The target was a D-isomer specific 2-hydroxyacid dehydrogenase catalytic domain-containing protein.

Target sequence: MAFANLLKALISDSLDSCCRKILQDGGLQVVEKQNLSKEELIAELQDCEGLIVRSATKVTADVINAAEKLQVVGRAGTGVDNVDLEAATRKGILVMNTPNGNSLSAAELTCGMIMCLARQIPQVTASMKDETSFKKL

Starting minibinder sequence: SPLVRVPFRDKNGDFAALDADIDPDERTVTFEIAGDDAPPVTYEADSLLDALEIVLAYWERLRQ

Structure prediction before any mutation:
Amino acid sequence: MAFANLLKALISDSLDSCCRKILQDGGLQVVEKQNLSKEELIAELQDCEGLIVRSATKVTADVINAAEKLQVVGRAGTGVDNVDLEAATRKGILVMNTPNGNSLSAAELTCGMIMCLARQIPQVTASMKDETSFKKL
Amino acid sequence: SPLVRVPFRDKNGDFAALDADIDPDERTVTFEIAGDDAPPVTYEADSLLDALEIVLAYWERLRQ
């Protein structure tokens, strides 16, 4: 599924304020709420296309299946143990984490990656930088 | 664990996953399809932005 309209994101764990700023500067509405129950998380996600977490939020199959608009989950940090990857795949949801444990760099990177997806850079880049233009191996 | 798990529709219309592992220390991005025996494919990526561009270009191509 293409990212057609990434308009609203929920940040459900404590992350550096740069995450909100990066997303807002890119034109997204950002909601920050912590310590949500599963039911509260599902309610907040009803109108969100993006979810940014660290380790505290559990993104279970129940949450994923109930989040009808969700297109991307960004997990700030190296692991993705708190995200049900198979459930996300079945719903066509992209999941990413960052390659290191530095929480500021991880949060900044996750939000930057989400903004790249939201701006539909792949459509412009793919017309000029398909896989034959990249150095394979 | 994957750095980016990219969903795509296979020929049957079902979602499958492409795993992209971005390694900034090695300056690479490596792709593999979950459950596929094909060997991974690796590209040079001199920066994180370069790696993201490759992932997004690959994903755009797979979406058809």
């Amino acid at each position: 599924m293409a990212f057609a309209n990434l308009l609203k994101a929920l940040i459900s764990d404590s992350l550096d304020s740069c995450c909100r700023k990066i997303l807002q500067d890119g034109g997204l509405q950002v909601v920050e709420k912590q310590n949500l129950s599963k039911e509260e998380l599902i309610a907040e996600l009803q109108d969100c296309e993006g979810l940014i977490v660290r380790s505290a939020t559990k993104v279970t199959a129940d949450v994923i299946n109930a989040a009808e608009k969700l297109q991307v989950v960004g997990r700030a940090g190296t692991g993705v143990d708190n995200v049900d990857l198979e459930a996300a795949t079945r719903k066509g949801i992209l999941v990413m984490n960052t390659p290191n444990g530095n929480s500021l760099s991880a949060a900044e990177l996750t939000c930057g990656m989400i903004m790249c997806l939201a701006r539909q850079i792949p459509q412009v880049t793919a017309s000029m930088k398909d896989e034959t233009s990249f150095k394979k191996l | 664990s994957p750095l980016v798990r990219v969903p795509f529709r296979d020929k049957n219309g079902d979602f499958a996953a492409l795993d992209a592992d971005i390694d900034p220390d090695e300056r690479t991005v490596t792709f593999e399809i979950a459950g596929d025996d094909a060997p991974p494919v690796t590209y040079e990526a001199d920066s994180l932005l370069d790696a993201l561009e490759i992932v997004l270009a690959y994903w755009e191509r797979l979406r058809q």

All structures and binding outcomes described here were computed rather than measured.

The mutation R61->H, near the end of the binder's helix, left predicted binding about level with the starting design. Arginine had formed a salt bridge with target E131, whereas the shorter, mostly neutral histidine rested against target M128. The new contact may have offset the lost charge pair. The starting design remained the current lead.

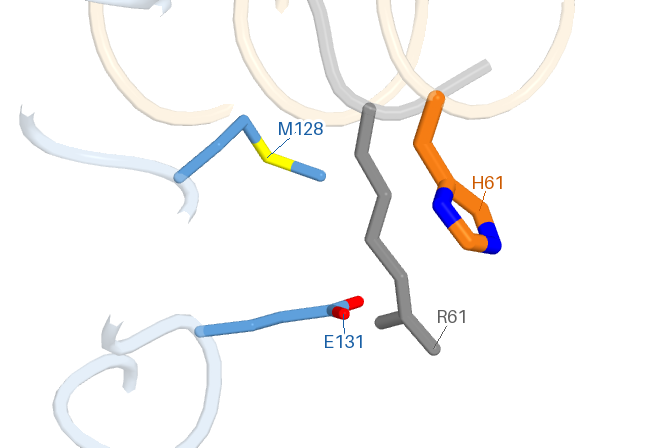
R61->H, with the old side chain in gray, the new one in orange, and target M128 and E131 in blue. Dashes in these pictures mark polar contacts in a single prediction; the description keeps to bonds found in a majority of the models.

V4->L, in the binder's first strand, gave a better predicted binder. Valine had lain against target L94 and M96; leucine kept M96 and exchanged L94 for M113, in a target helix. Its extra length probably let it bridge the two methionines, whose flexible, nonpolar side chains suit an aliphatic partner. This variant became the current lead.

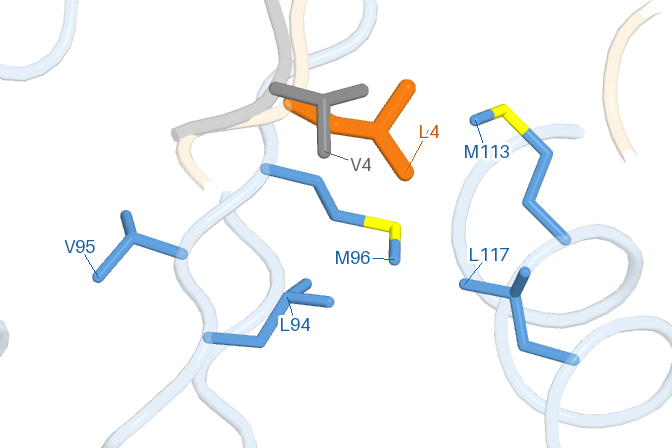
V4->L among target L94, V95, M96, M113 and L117.

With R5->L, at the next position along that strand, predicted binding was weaker. Both side chains touched target L85, and the backbone hydrogen bond to target V95 persisted, so the contacts did not explain the loss. Arginine was retained.

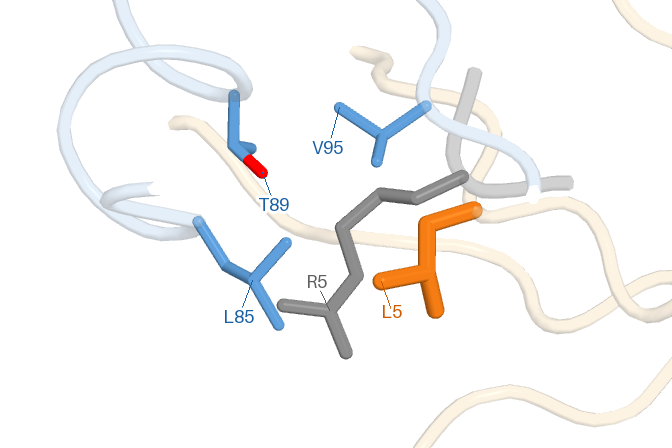
R5->L beside target L85, T89 and V95.

W59->F, in the binder's helix, was disfavored by the calculation. Tryptophan had contacted target A2 and L94, while the smaller phenylalanine ring met only M1 at the start of the target chain. The ring had changed partners, but that alone did not establish the cause of the decline. The current lead kept W59.

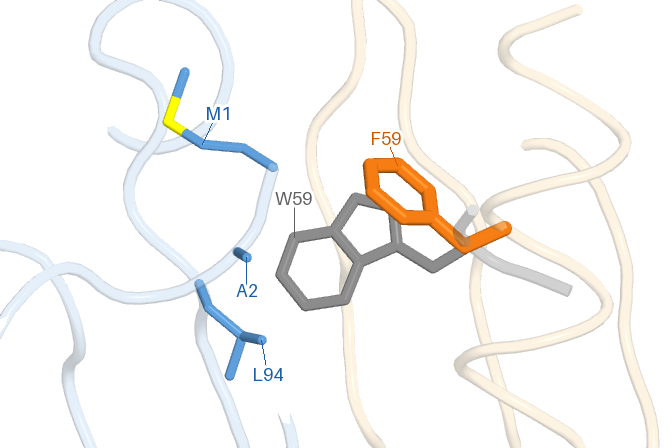
W59->F with target M1, A2 and L94.

The variant carrying Y43->R, in the binder's fourth strand, was a poorer predicted binder and was set aside. Tyrosine had hydrogen-bonded to target E131 and nestled against E131, F134 and K136; arginine found no lasting partner. The binder also shifted: its L4 moved from target M113 to L94, its R5 left target L85, and its V41 left target K136. A flat ring with a polar tip apparently held this region in a way that a flexible, charged chain could not.

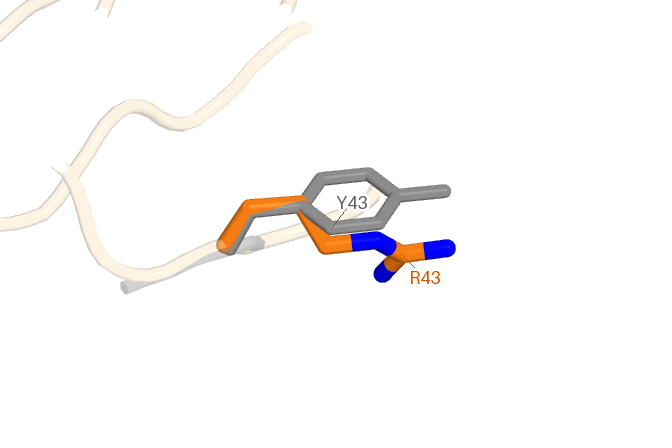
Y43->R, with the old binder superimposed on the new pose.

L3->H, early in the binder's first strand, made predicted binding stronger. Leucine and histidine formed the same backbone hydrogen bond with target N97, and no new contact accounted for the gain. One possibility is that a polar side chain was better suited to a position that engaged the target through its main chain. H3 joined L4 in the current lead.

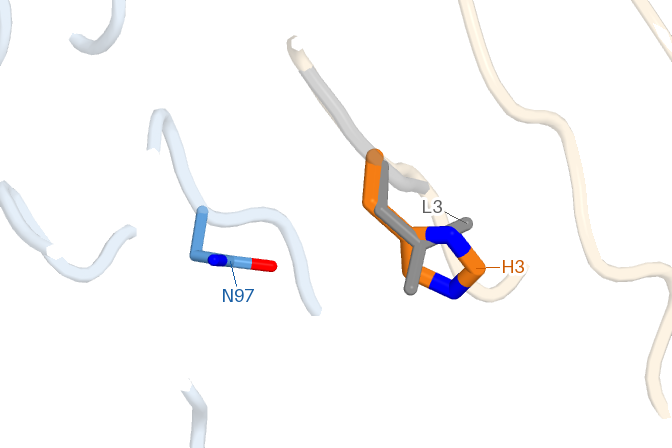
L3->H next to target N97.

L48->W, early in the binder's helix, was neither favored nor disfavored by the calculation. Leucine had touched target M113, and tryptophan spread across L109, M113 and C116, while binder P2 picked up target T98. This nonpolar face of the target helix evidently had room for a large ring, but the wider coverage brought no predicted benefit, and leucine stayed.

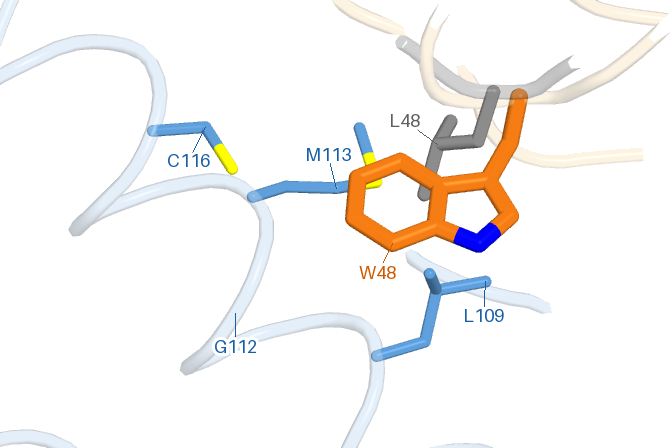
L48->W against target L109, G112, M113 and C116.

At the neighboring helix position, L49->V left predicted binding essentially unchanged. Leucine had only grazed target I121, and the shorter valine had no persistent contact with the target. So marginal an interaction probably contributed little. The mutation was not carried forward.

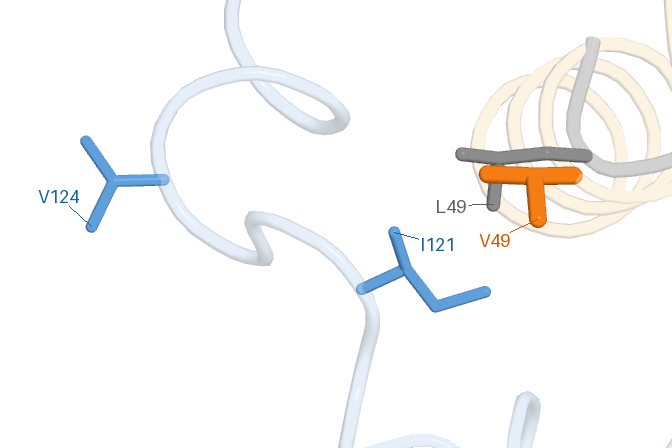
L49->V near target I121 and V124.

A17->Y, in the binder's second strand, produced a far poorer predicted binder. Alanine had just brushed target T89, yet the much larger tyrosine made no stable target contact. Binder L4 lost target M96 and binder P7 lost target L94, although binder L48 and W59 gained target L109 and F3, respectively. The ring probably could not fit where the methyl group had been without disturbing the first strand's packing. Alanine was kept.

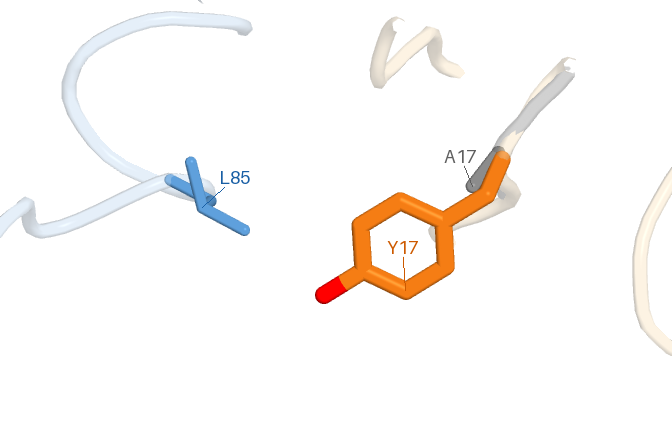
A17->Y and target L85, with the old binder overlaid on the new pose.

Predicted binding held about steady with F15->N, also in the binder's second strand. Phenylalanine had leaned on target T89 and R90, and the small, polar asparagine retained only R90. This suggested that the phenyl ring's contact with T89 added little. The current lead was unchanged.

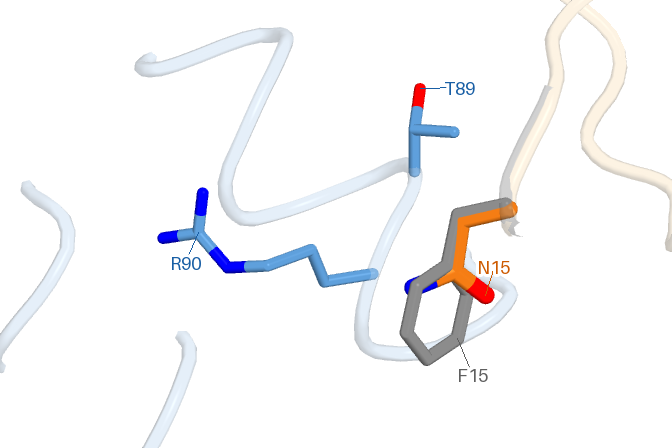
F15->N beside target T89 and R90.

F15->W, at the same position, was favored by the calculation. Tryptophan preserved the contacts with target T89 and R90, extended to G92, and formed a hydrogen bond to the backbone of R90. Unlike a phenyl ring, an indole carries an NH that can donate to a backbone carbonyl, and such carbonyls are often available where a helix ends. That bond and the broader ring plausibly supplied the gain. The current lead now carried H3, L4 and W15.

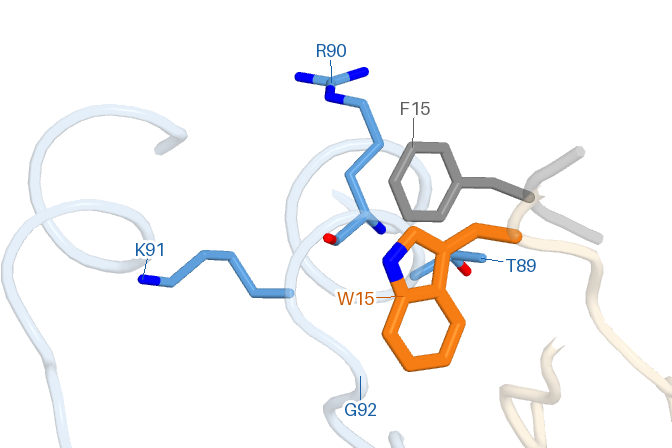
F15->W with target T89, R90, K91 and G92.

L48->I, in the binder's helix, gave a comparable predicted binder and was not adopted. In the current lead, leucine lay against target L109 and M113, and isoleucine did the same, while binder W59 added a contact with target M1. Together with the tryptophan variant, this suggested that position 48 accepted hydrophobic side chains of quite different shapes.

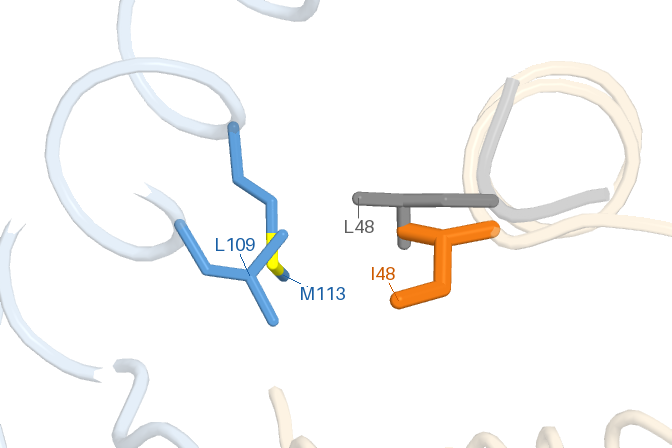
L48->I against target L109 and M113.

Farther along the binder's helix, E60->D made no appreciable difference to predicted binding. Glutamate had made only glancing contact with target M1, and aspartate, with the same charge on a shorter chain, had no consistent partner. The position appeared peripheral, and glutamate remained.

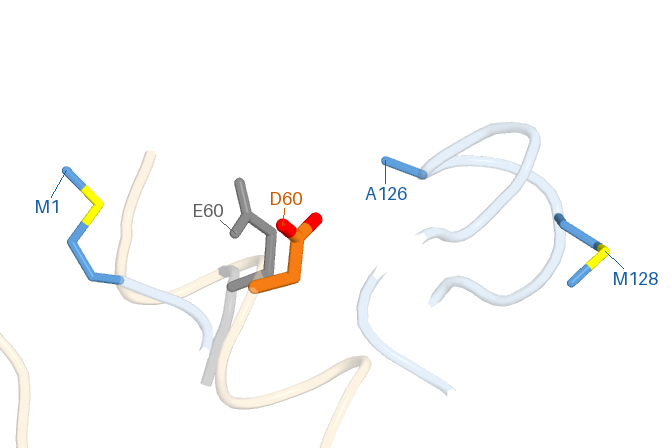
E60->D near target M1, A126 and M128.

With P7->N, in the binder's first strand, predicted binding was far weaker. Proline had fitted against target G92, I93 and L94. Asparagine instead met target V80 and L85, paired its backbone with V95 and hydrogen-bonded to N97. The binder moved as well: the backbone bond to target N97 passed from binder H3 to R5, and both residues now touched target P99. Binder R5 lost target L85, and binder P2 lost target M113. The strand had in effect slid by two residues, suggesting that proline, which has no backbone NH to donate, helped fix its register. Proline stayed.

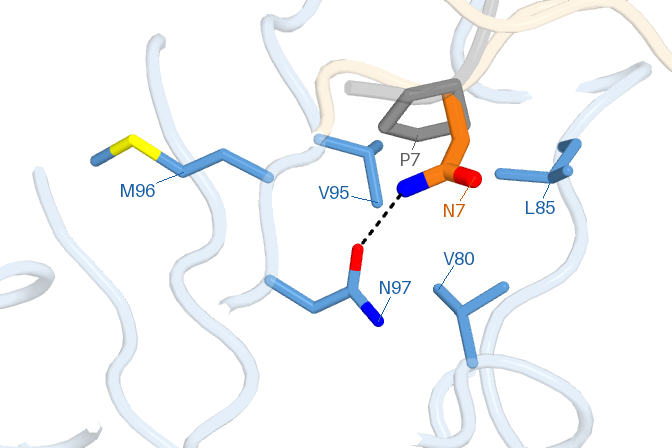
P7->N with target V80, L85, V95, M96 and N97, the old binder superimposed on the new pose.

H3->T, in the same strand, yielded a predicted binder on a par with the current lead. The backbone hydrogen bond to target N97 survived; elsewhere, binder W59 gained target F3, and binder T42 lost its packing against target L137. The result fitted the idea that position 3 suited a polar residue without needing histidine in particular. Histidine was retained.

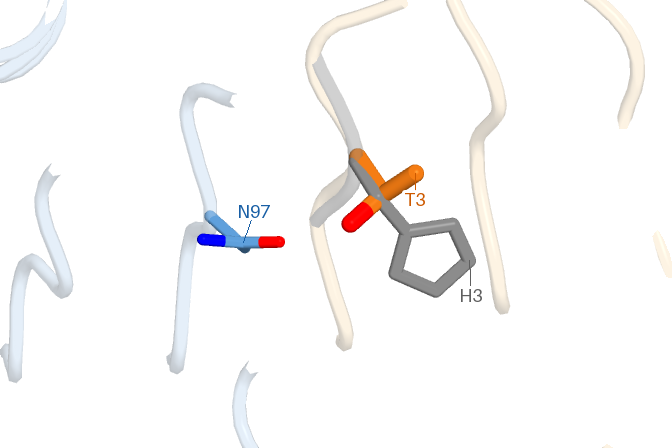
H3->T next to target N97.

A17->T, in the binder's second strand, weakened predicted binding. Alanine's packing against target T89 gave way to a hydrogen bond with that residue. Binder P2 also gained target L109, and binder R5 added packing against target V95 and a hydrogen bond to N97. These additions did not explain the decline, but alongside the tyrosine result it pointed to a site best filled by a very small side chain. Alanine remained in place.

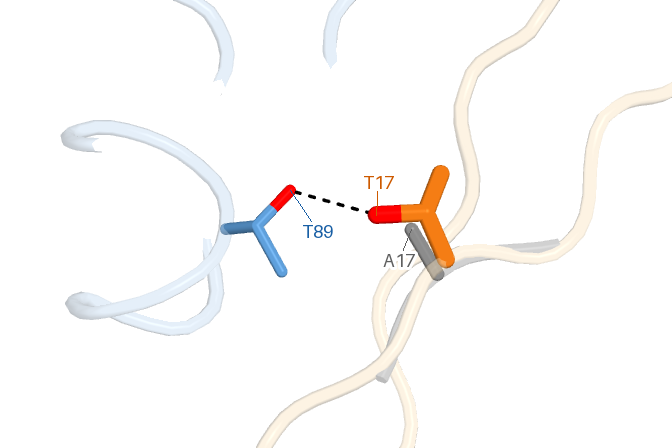
A17->T beside target T89.

After W59->L, in the binder's helix, predicted binding was much the same. Tryptophan's contacts with target A2 and L94 disappeared, and leucine made no steady replacements. Those contacts therefore seemed dispensable, and their loss could not by itself explain the poorer phenylalanine variant. The current lead kept tryptophan.

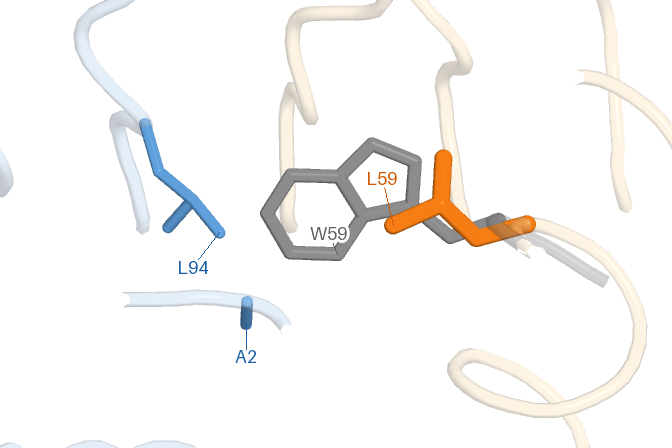
W59->L with target A2 and L94.

T42->E, in the binder's fourth strand, was neutral in the calculation and was not carried forward. Both residues rested against target L137 and formed a backbone hydrogen bond with it. Because strand pairing uses main-chain atoms, it probably accommodated the longer, charged side chain with little disturbance.

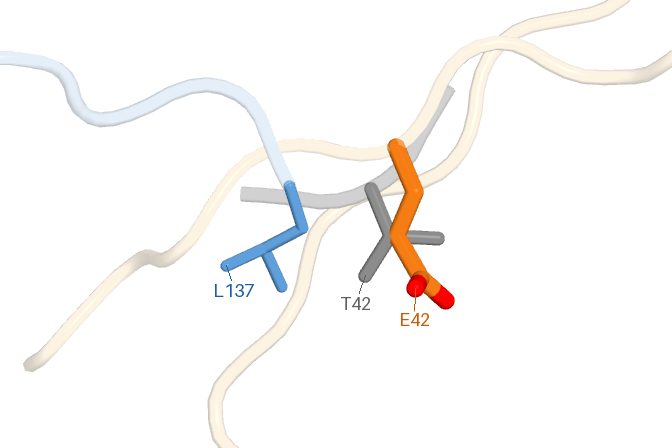
T42->E alongside target L137.

The best design overall combined L3->H, V4->L and F15->W. It was a far better predicted binder than the starting design, and its interface was modelled with confidence.

Final sequence: SPHLRVPFRDKNGDWAALDADIDPDERTVTFEIAGDDAPPVTYEADSLLDALEIVLAYWERLRQ

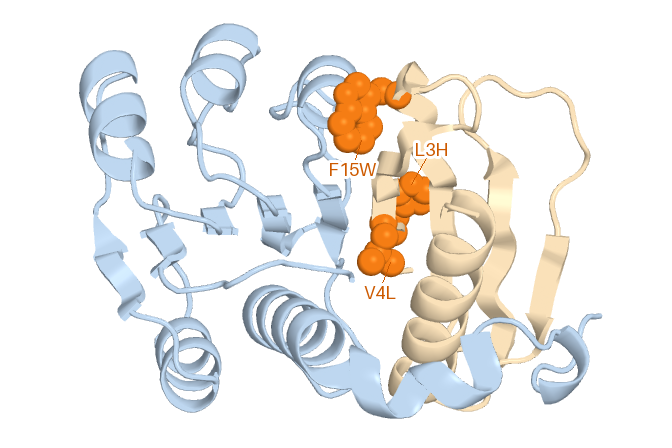
The whole final complex, with the target in pale blue, the binder in pale orange, and the side chains changed by L3->H, V4->L and F15->W as orange spheres.

Taken together, the predictions favored a binder whose first strand paired with the target backbone, position 3 with target N97 and position 5 with target V95. Along that strand they preferred a polar residue, histidine or threonine, at 3; leucine at 4, reaching target M96 and M113; arginine over leucine at 5; and proline at 7, against target G92, I93 and L94. In the second strand they favored tryptophan at 15, bonded to the backbone of target R90, and a small alanine at 17 facing target T89. The fourth strand paired with target K135 and L137, with tyrosine preferred at binder position 43 to engage target E131, F134 and K136.

The binder's helix laid L48, L52 and L56 against the nonpolar target surface of L109, M113, C116 and L117, and I54 and A57 against target F134. Of these binder positions only 48 was varied, and it accepted other hydrophobic residues. The substitutions tried at binder positions 42, 49, 60 and 61 made little difference. The calculation most strongly disfavored tyrosine at 17 and asparagine at 7, and it also disfavored threonine at 17, arginine at 43, leucine at 5 and phenylalanine at 59. Above all, the predictions favored keeping the first strand in register and avoiding bulk at position 17.